# Designing an antibody Fv against a bacterial tetratricopeptide repeat protein

The target sequence: MNLETFKASIAADTPPAATSCALQALWYDAKGQWDKAHELAQQEPDPIGAWVHAYLHRVEGDENNAGYWYKRADKPHSKAELSAEWDEISSALLAGD

The starting Fv, with heavy and light chains each numbered sequentially: VH: QVQLVQSGAEVKKPGSSVKVSCKASGGIFSHGPISWVRQAPGQGLEWMGWINAMFGVANYAQKFQGRVIITADESSNTAYMELNSLKSEDTAVYYCAKATVVRDPNDPNGTSQMKAIWGQGTMVTVSS VL: DIVLTQTPLSLPVSLGDQASISCRSSQSLLFSNGYSDLHWYLQKPGQSPKLLIYKASNRASGVPDRFSGSGSGTDFTLKISRVEAEDLGVYFCSQGLGLDNDTFGAGTKLELK

The predicted pose of the binder on its target:
Amino acid sequence: MNLETFKASIAADTPPAATSCALQALWYDAKGQWDKAHELAQQEPDPIGAWVHAYLHRVEGDENNAGYWYKRADKPHSKAELSAEWDEISSALLAGD
Amino acid sequence: QVQLVQSGAEVKKPGSSVKVSCKASGGIFSHGPISWVRQAPGQGLEWMGWINAMFGVANYAQKFQGRVIITADESSNTAYMELNSLKSEDTAVYYCAKATVVRDPNDPNGTSQMKAIWGQGTMVTVSS
Amino acid sequence: DIVLTQTPLSLPVSLGDQASISCRSSQSLLFSNGYSDLHWYLQKPGQSPKLLIYKASNRASGVPDRFSGSGSGTDFTLKISRVEAEDLGVYFCSQGLGLDNDTFGAGTKLELK
């Protein structure tokens, strides 16, 4: 599945089949369901779970907590636009699937 | 500080169309969808659809599929809902709304809280 | 599809009364982390809905402590310990915030006897 297909899938009621908890977290974030996105990120093992977790705390504006999770993910604390980071993480996870 | 401001009330004839605008101030437009919900007089809330402006993806309730078009203009931070082929039962207050997340001040490592920001509502009256 | 059933649909009270409103979901709203995806709104006449309780039991900012939510999974209750005039209006439960292909309860009108 490519990034454009994954983005288009947010029109459906459920995430695409055979997606990881991390990809599903990003999918629910794009639907505005932050609580469910956060729950799914917690189910994903580190470092991937931590990376998505860090992004979600940027979404809520909690830069200190985001920094904690970026450290756990071994990723730099992103300063990109939220949509650009969503694309970056989703692309990385889709390429590894 | 973050607000959704809607266009003013409209009176329409059956068979016509209405287009309601929803302008975001305070920068919340850039992430997540903007939703449209209506409420007929004395009735409950009815979800109509949403748009994720960054992806250009819209989703509509089945009841409104084919009659509603939801669009967004990122340059003006404005979403639009157009409802076509109006009937008297379309008389309602139309709200735009956006889910946002705020940090729980009492749980620095826990789940933050979802919050809905609602526009002030736009009364659309459909009468002959 | 999730159905939310509110009872009662109308709740006449006197000021100072306790009030209790029920919301039952046709499917569990429980997340794996123990939170429930059930929220409560108050809508006063001529106003947009205002969030009172999120995740079944958490008061939103600025909501007085006379409001409390309880329940988990499928059965939820909103309580008002001492009704004040400003509490009158229609109370809705919702699955999620009601903003994404969502279910609202039919509402409970809290009104003076």

Every structure and outcome here was computed, and none was confirmed by experiment.

## 1. Heavy W50K

Our first mutant, heavy W50K, brought a large loss in predicted affinity. In CDR-H2, the tryptophan had rested against I10, on a target helix. Lysine gave that up, and heavy N52 lost touch with I10 too. It did hydrogen-bond to the backbone of target K31, but that put two positive charges close together. We had probably traded a useful hydrophobic contact for repulsion.

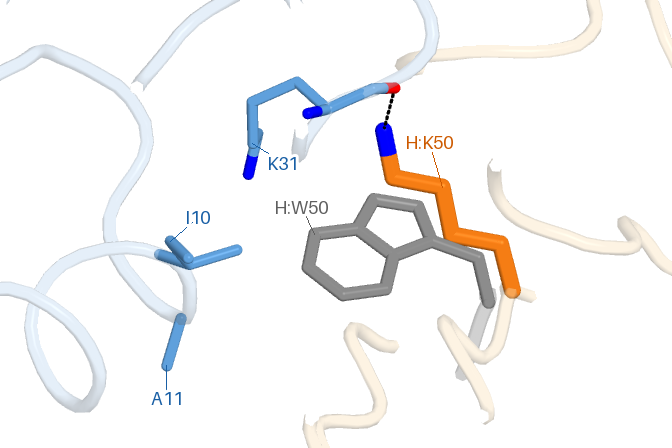
Heavy W50K beside target I10, A11 and K31, with the old side chain gray, the new one orange and the target's residues blue. The close-ups each come from a single predicted structure, whose polar contacts are dashed; some don't hold up in repeat predictions, and the text doesn't count them.

## 2. Heavy N59T

For heavy N59T, the computed binding was much weaker. Like the asparagine before it, this CDR-H2 threonine touched target A11 and hydrogen-bonded to its backbone. Heavy R103 even picked up a contact with target E60. So the contacts don't explain this one.

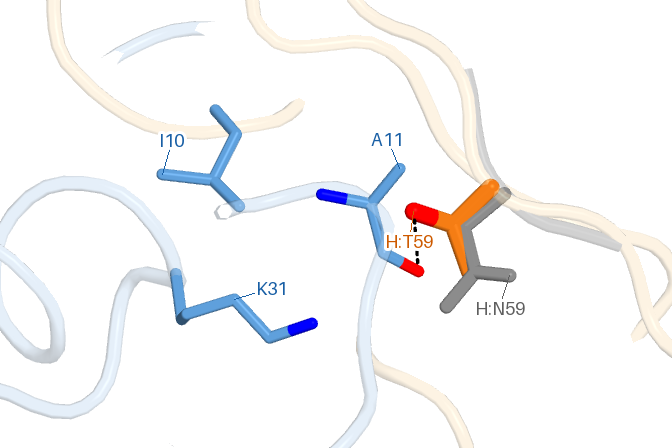
Heavy N59T with target I10, A11 and K31.

## 3. Heavy H31L

I'd call heavy H31L a loser for predicted binding, by a wide margin. This CDR-H1 histidine had done two jobs, lying against target V59 and L82 while hydrogen-bonding to target D29 and Y55. Leucine kept the nonpolar contacts, but its side chain cannot form hydrogen bonds, and their loss likely hurt. Heavy N59 also stopped packing against target A11.

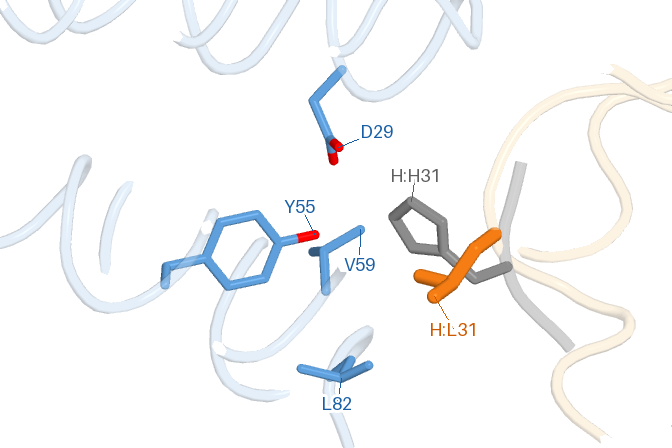
Heavy H31L among target D29, Y55, V59 and L82.

## 4. Light K55L

With light K55L, predicted affinity fell. The lysine, in CDR-L2, had leaned on target D35 and formed a salt bridge with it. Leucine, shorter and uncharged, only grazed that aspartate. I read this as a site that prefers a positive partner.

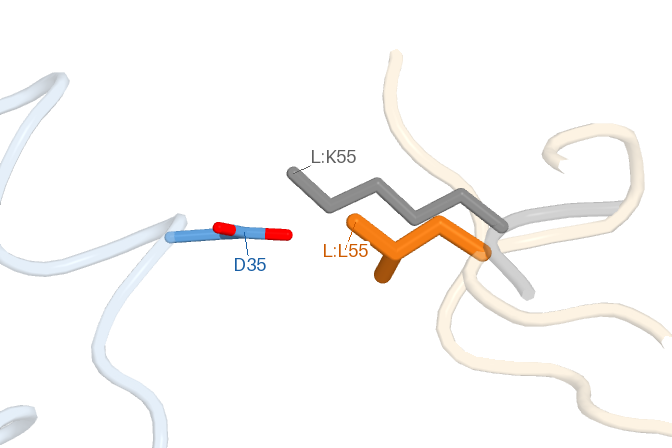
Light K55L near target D35, with the old binder laid onto the new pose.

## 5. Heavy R103D

The computation for heavy R103D gave weaker binding. From CDR-H3, the arginine had made a salt bridge to D62 in a target loop. Aspartate still touched D62, but it placed a negative charge beside both that residue and target E60. Turning attraction into repulsion was the likely cost. The starting design remained our baseline.

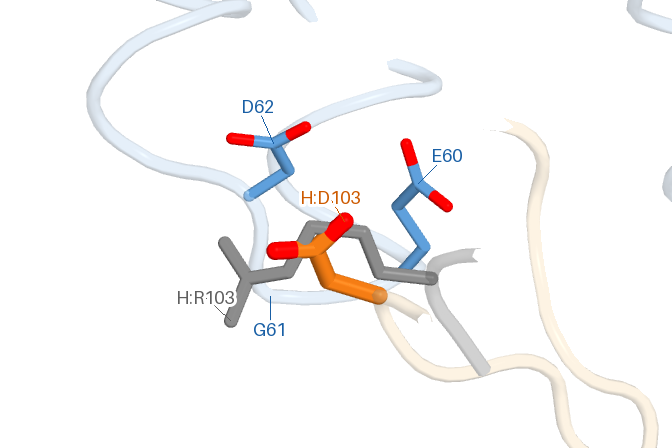
Heavy R103D beside target E60, G61 and D62.

## 6. Heavy T111Q

I'd call heavy T111Q neutral for predicted binding. Neither threonine nor glutamine held a steady contact with the target from this spot in CDR-H3, so there was presumably little to gain or lose. We kept the threonine.

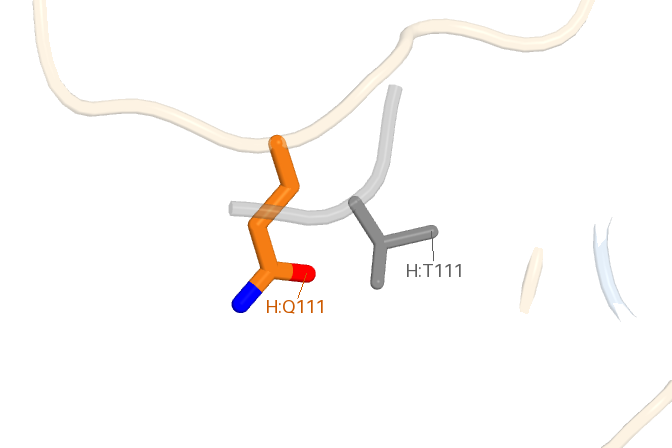
Heavy T111Q, with the old binder laid onto the new pose and no target residue close enough to draw.

## 7. Light D37Y

The light D37Y mutant gained predicted affinity and became the new baseline. Look at what CDR-L1 had been offering: an aspartate close to target D35, negative against negative. Tyrosine removed that charge, packed against D35 and hydrogen-bonded to it. Light L97 also came into contact with target Q33. Both the relief of repulsion and the new contacts may have helped.

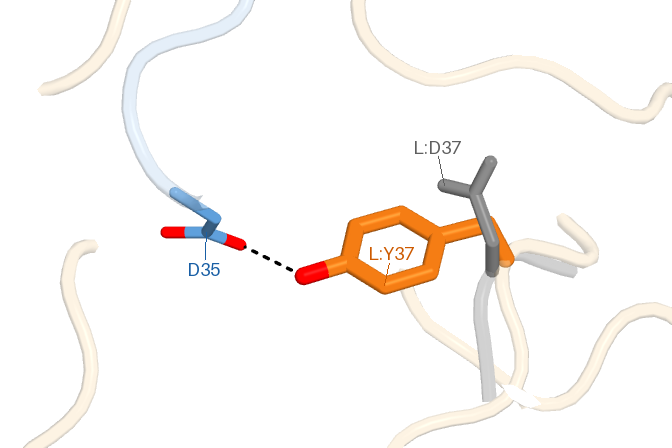
Light D37Y near target D35, with the old binder laid onto the new pose.

## 8. Heavy R103K

Computed binding tightened with heavy R103K, so we carried it forward alongside light Y37. Lysine preserved the arginine's packing and salt bridge with target D62, as well as a backbone-to-backbone hydrogen bond with target E60. It shed only the packing against E60. Taken with the aspartate mutant, this suggested that the acidic patch wants a positive charge, though the contacts don't tell us why lysine beat arginine.

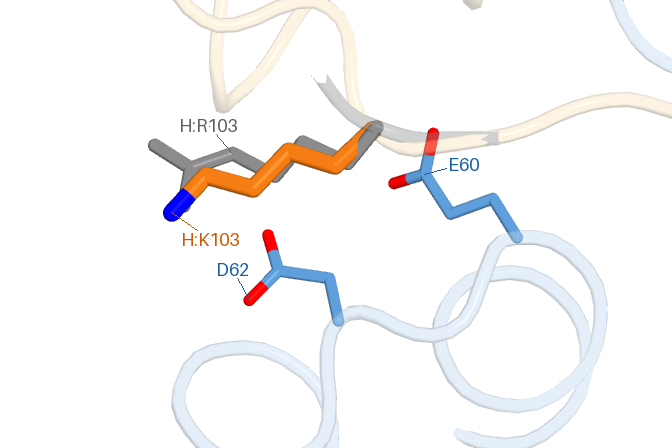
Heavy R103K with target E60 and D62.

## 9. Light S32N

I'd call light S32N a draw with the baseline in predicted binding. The CDR-L1 serine had hydrogen-bonded to E39 on a target helix, whereas asparagine found no lasting contact. Apparently that bond was worth little, perhaps because water can satisfy a glutamate about as well. Serine stayed.

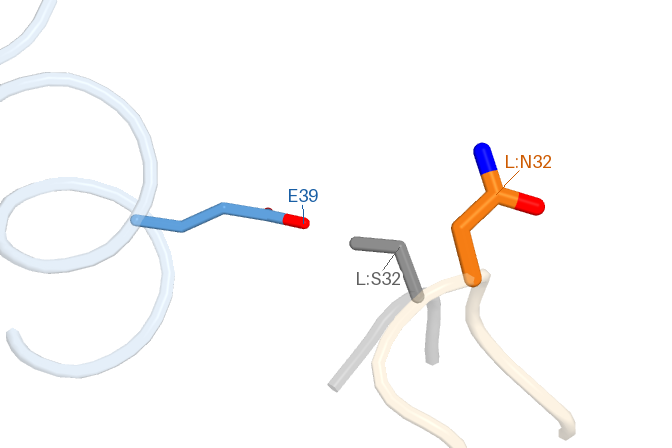
Light S32N near target E39.

## 10. Light Y37N

Light Y37N came with a loss in predicted affinity. The smaller asparagine kept neither the tyrosine's hydrogen bond nor its packing with target D35. Light F31 also lost target K36, and light L97 lost target Q33, although light D100 gained a salt bridge to target K31. Since asparagine is uncharged too, I infer that tyrosine did more than remove a repulsion: its reach and ring probably mattered. We kept it.

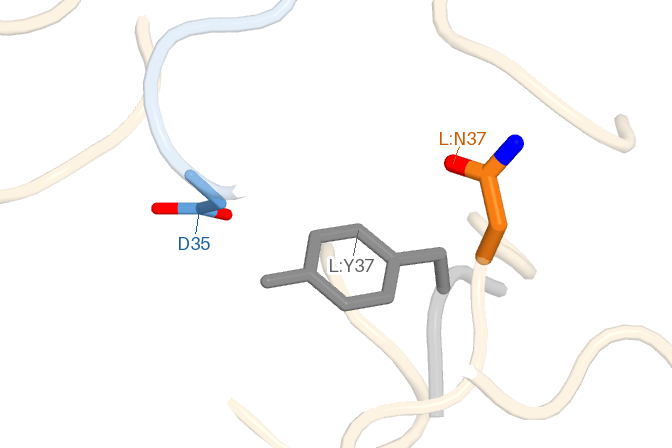
Light Y37N near target D35.

## 11. Light G98N

For light G98N, the computed result was weaker binding. This CDR-L3 glycine had just brushed G32 in a target loop. Asparagine added a hydrogen bond to the backbone of target K31, and light N33 gained contact with target E39. But heavy P33 came off target G32, and light L97 came off target Q33. A side chain here may have crowded the loop, costing more than the new bond returned.

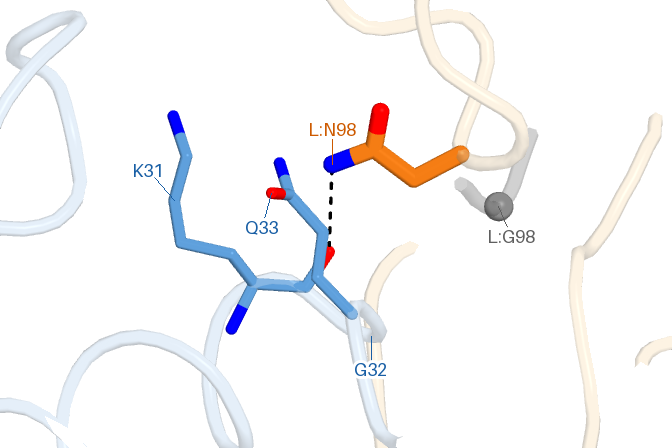
Light G98N beside target K31, G32 and Q33.

## 12. Light F31Y

I'd rate light F31Y about even for predicted binding. The phenylalanine in CDR-L1 had lain against target K36 and E39. Tyrosine differs by only a hydroxyl, yet it made no stable contact. That the outcome hardly moved suggested this packing contributed little, and the baseline kept its phenylalanine.

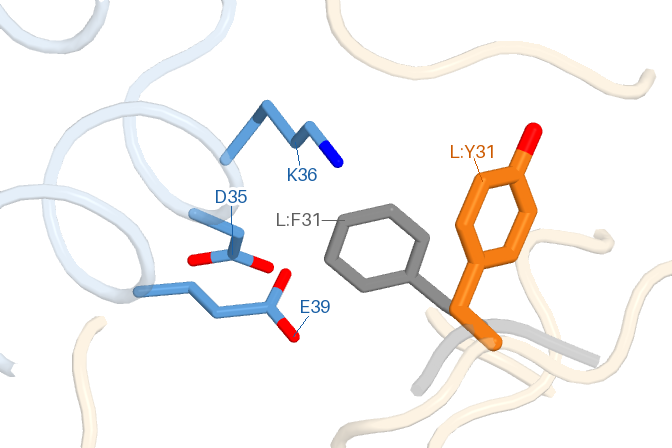
Light F31Y with target D35, K36 and E39.

## 13. Light S32G

The light S32G mutant left predicted affinity about where it was. Glycine removed the side chain altogether, and with it the hydrogen bond to target E39. Two different substitutions had now given up that bond without an evident penalty, which strengthened the case that it was dispensable. Again the baseline stood.

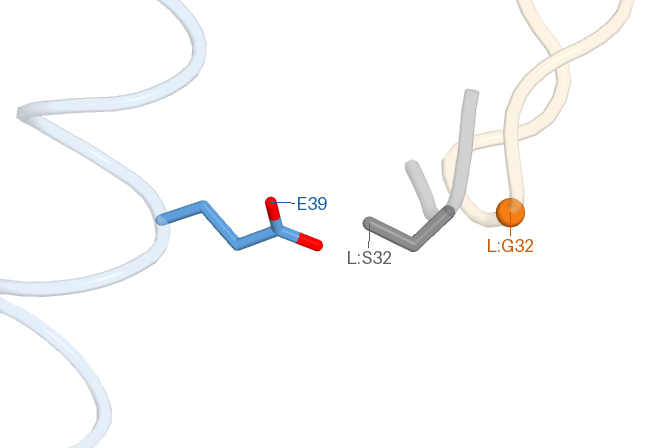
Light S32G near target E39.

## 14. Heavy F55P

Binding was computed to weaken with heavy F55P. The CDR-H2 phenylalanine had nestled among target K7, I10, A30 and W86, a largely hydrophobic site where helices meet. Proline reached only K7 and I10, and heavy N52 lost its contact with I10. The smaller ring probably left the site underfilled, and proline's constrained backbone may also have disturbed the loop.

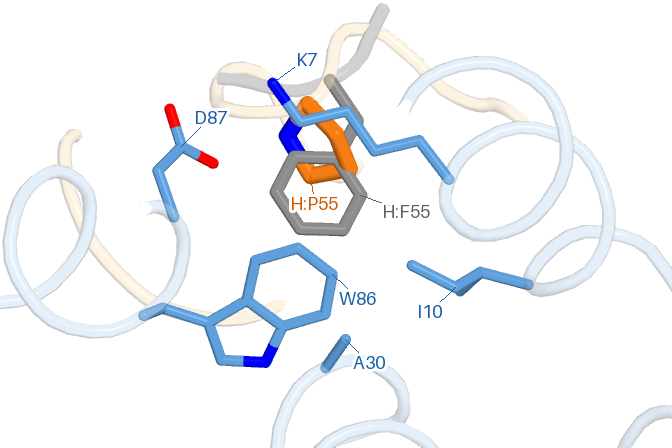
Heavy F55P among target K7, I10, A30, W86 and D87.

## 15. Heavy H31Y

I'd count heavy H31Y a loser for predicted binding. In the current baseline, the histidine hydrogen-bonded to target D29 and packed against it and against target V59 and L82. Tyrosine did all the same things, so the contacts leave the loss unexplained. With leucine also having fared poorly, my guess is that this site cares about size and shape as well as hydrogen bonding.

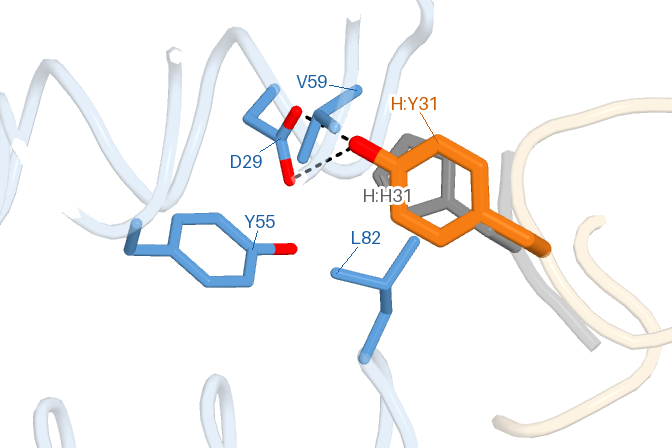
Heavy H31Y among target D29, Y55, V59 and L82.

## 16. Heavy S112R

With heavy S112R, predicted affinity dropped. This CDR-H3 serine had touched target W34 and hydrogen-bonded to target D35 through both its side chain and its backbone. Arginine kept the W34 contact and reached target E60 for a salt bridge, but both bonds to D35 disappeared. The new charge pair seemingly could not replace what a small polar residue had done at close range.

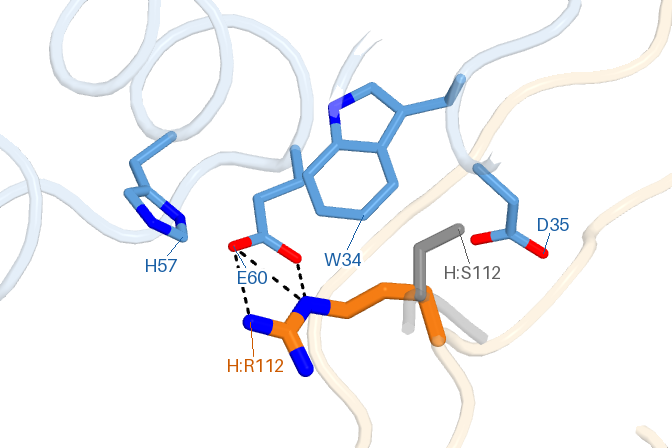
Heavy S112R with target W34, D35, H57 and E60.

## What this target wants from a binder

The best design overall carried two substitutions, light D37Y and heavy R103K. It was predicted to bind better than the starting Fv, and its interface was modelled with confidence.

Its sequence: VH: QVQLVQSGAEVKKPGSSVKVSCKASGGIFSHGPISWVRQAPGQGLEWMGWINAMFGVANYAQKFQGRVIITADESSNTAYMELNSLKSEDTAVYYCAKATVVKDPNDPNGTSQMKAIWGQGTMVTVSS VL: DIVLTQTPLSLPVSLGDQASISCRSSQSLLFSNGYSYLHWYLQKPGQSPKLLIYKASNRASGVPDRFSGSGSGTDFTLKISRVEAEDLGVYFCSQGLGLDNDTFGAGTKLELK

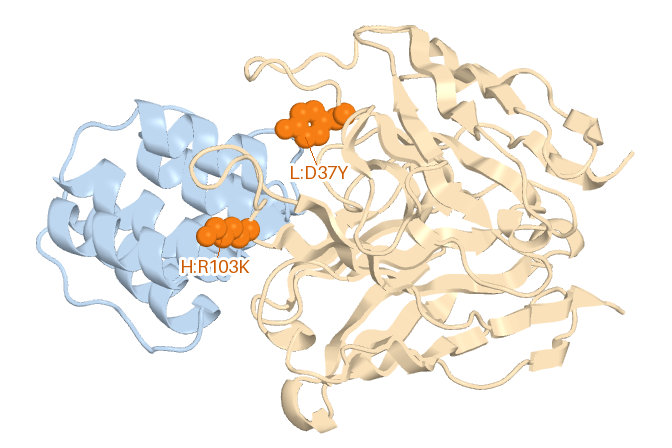
The whole final complex, with the target pale blue, the binder pale orange and the side chains that differ from the start as orange spheres.

So what do the predictions favor? First, aromatic cover for the hydrophobic surface around target I10, with heavy W50 on I10 itself and heavy F55 reaching target A30 and W86 as well. Nearby, they prefer asparagine to threonine at heavy 59, for reasons the contacts don't reveal. Against target D29, V59 and L82, they favor histidine at heavy 31, a compact ring that both packs and hydrogen-bonds.

Second, they favor complementary partners for the target's acidic residues. Target D35 was best served by a tyrosine at light 37, a positive lysine at light 55 and a small, hydrogen-bonding serine at heavy 112. Target D62 called for a positive charge at heavy 103, with lysine ahead of arginine. Light 31, light 32 and heavy 111 looked more forgiving, at least of the substitutions tried.

Finally, the predictions argue against acidic side chains near target D35, E60 or D62, a lysine at heavy 50 beside target K31, and added bulk at light 98. They also caution against accepting a new hydrogen bond or salt bridge without asking which existing contacts it displaces.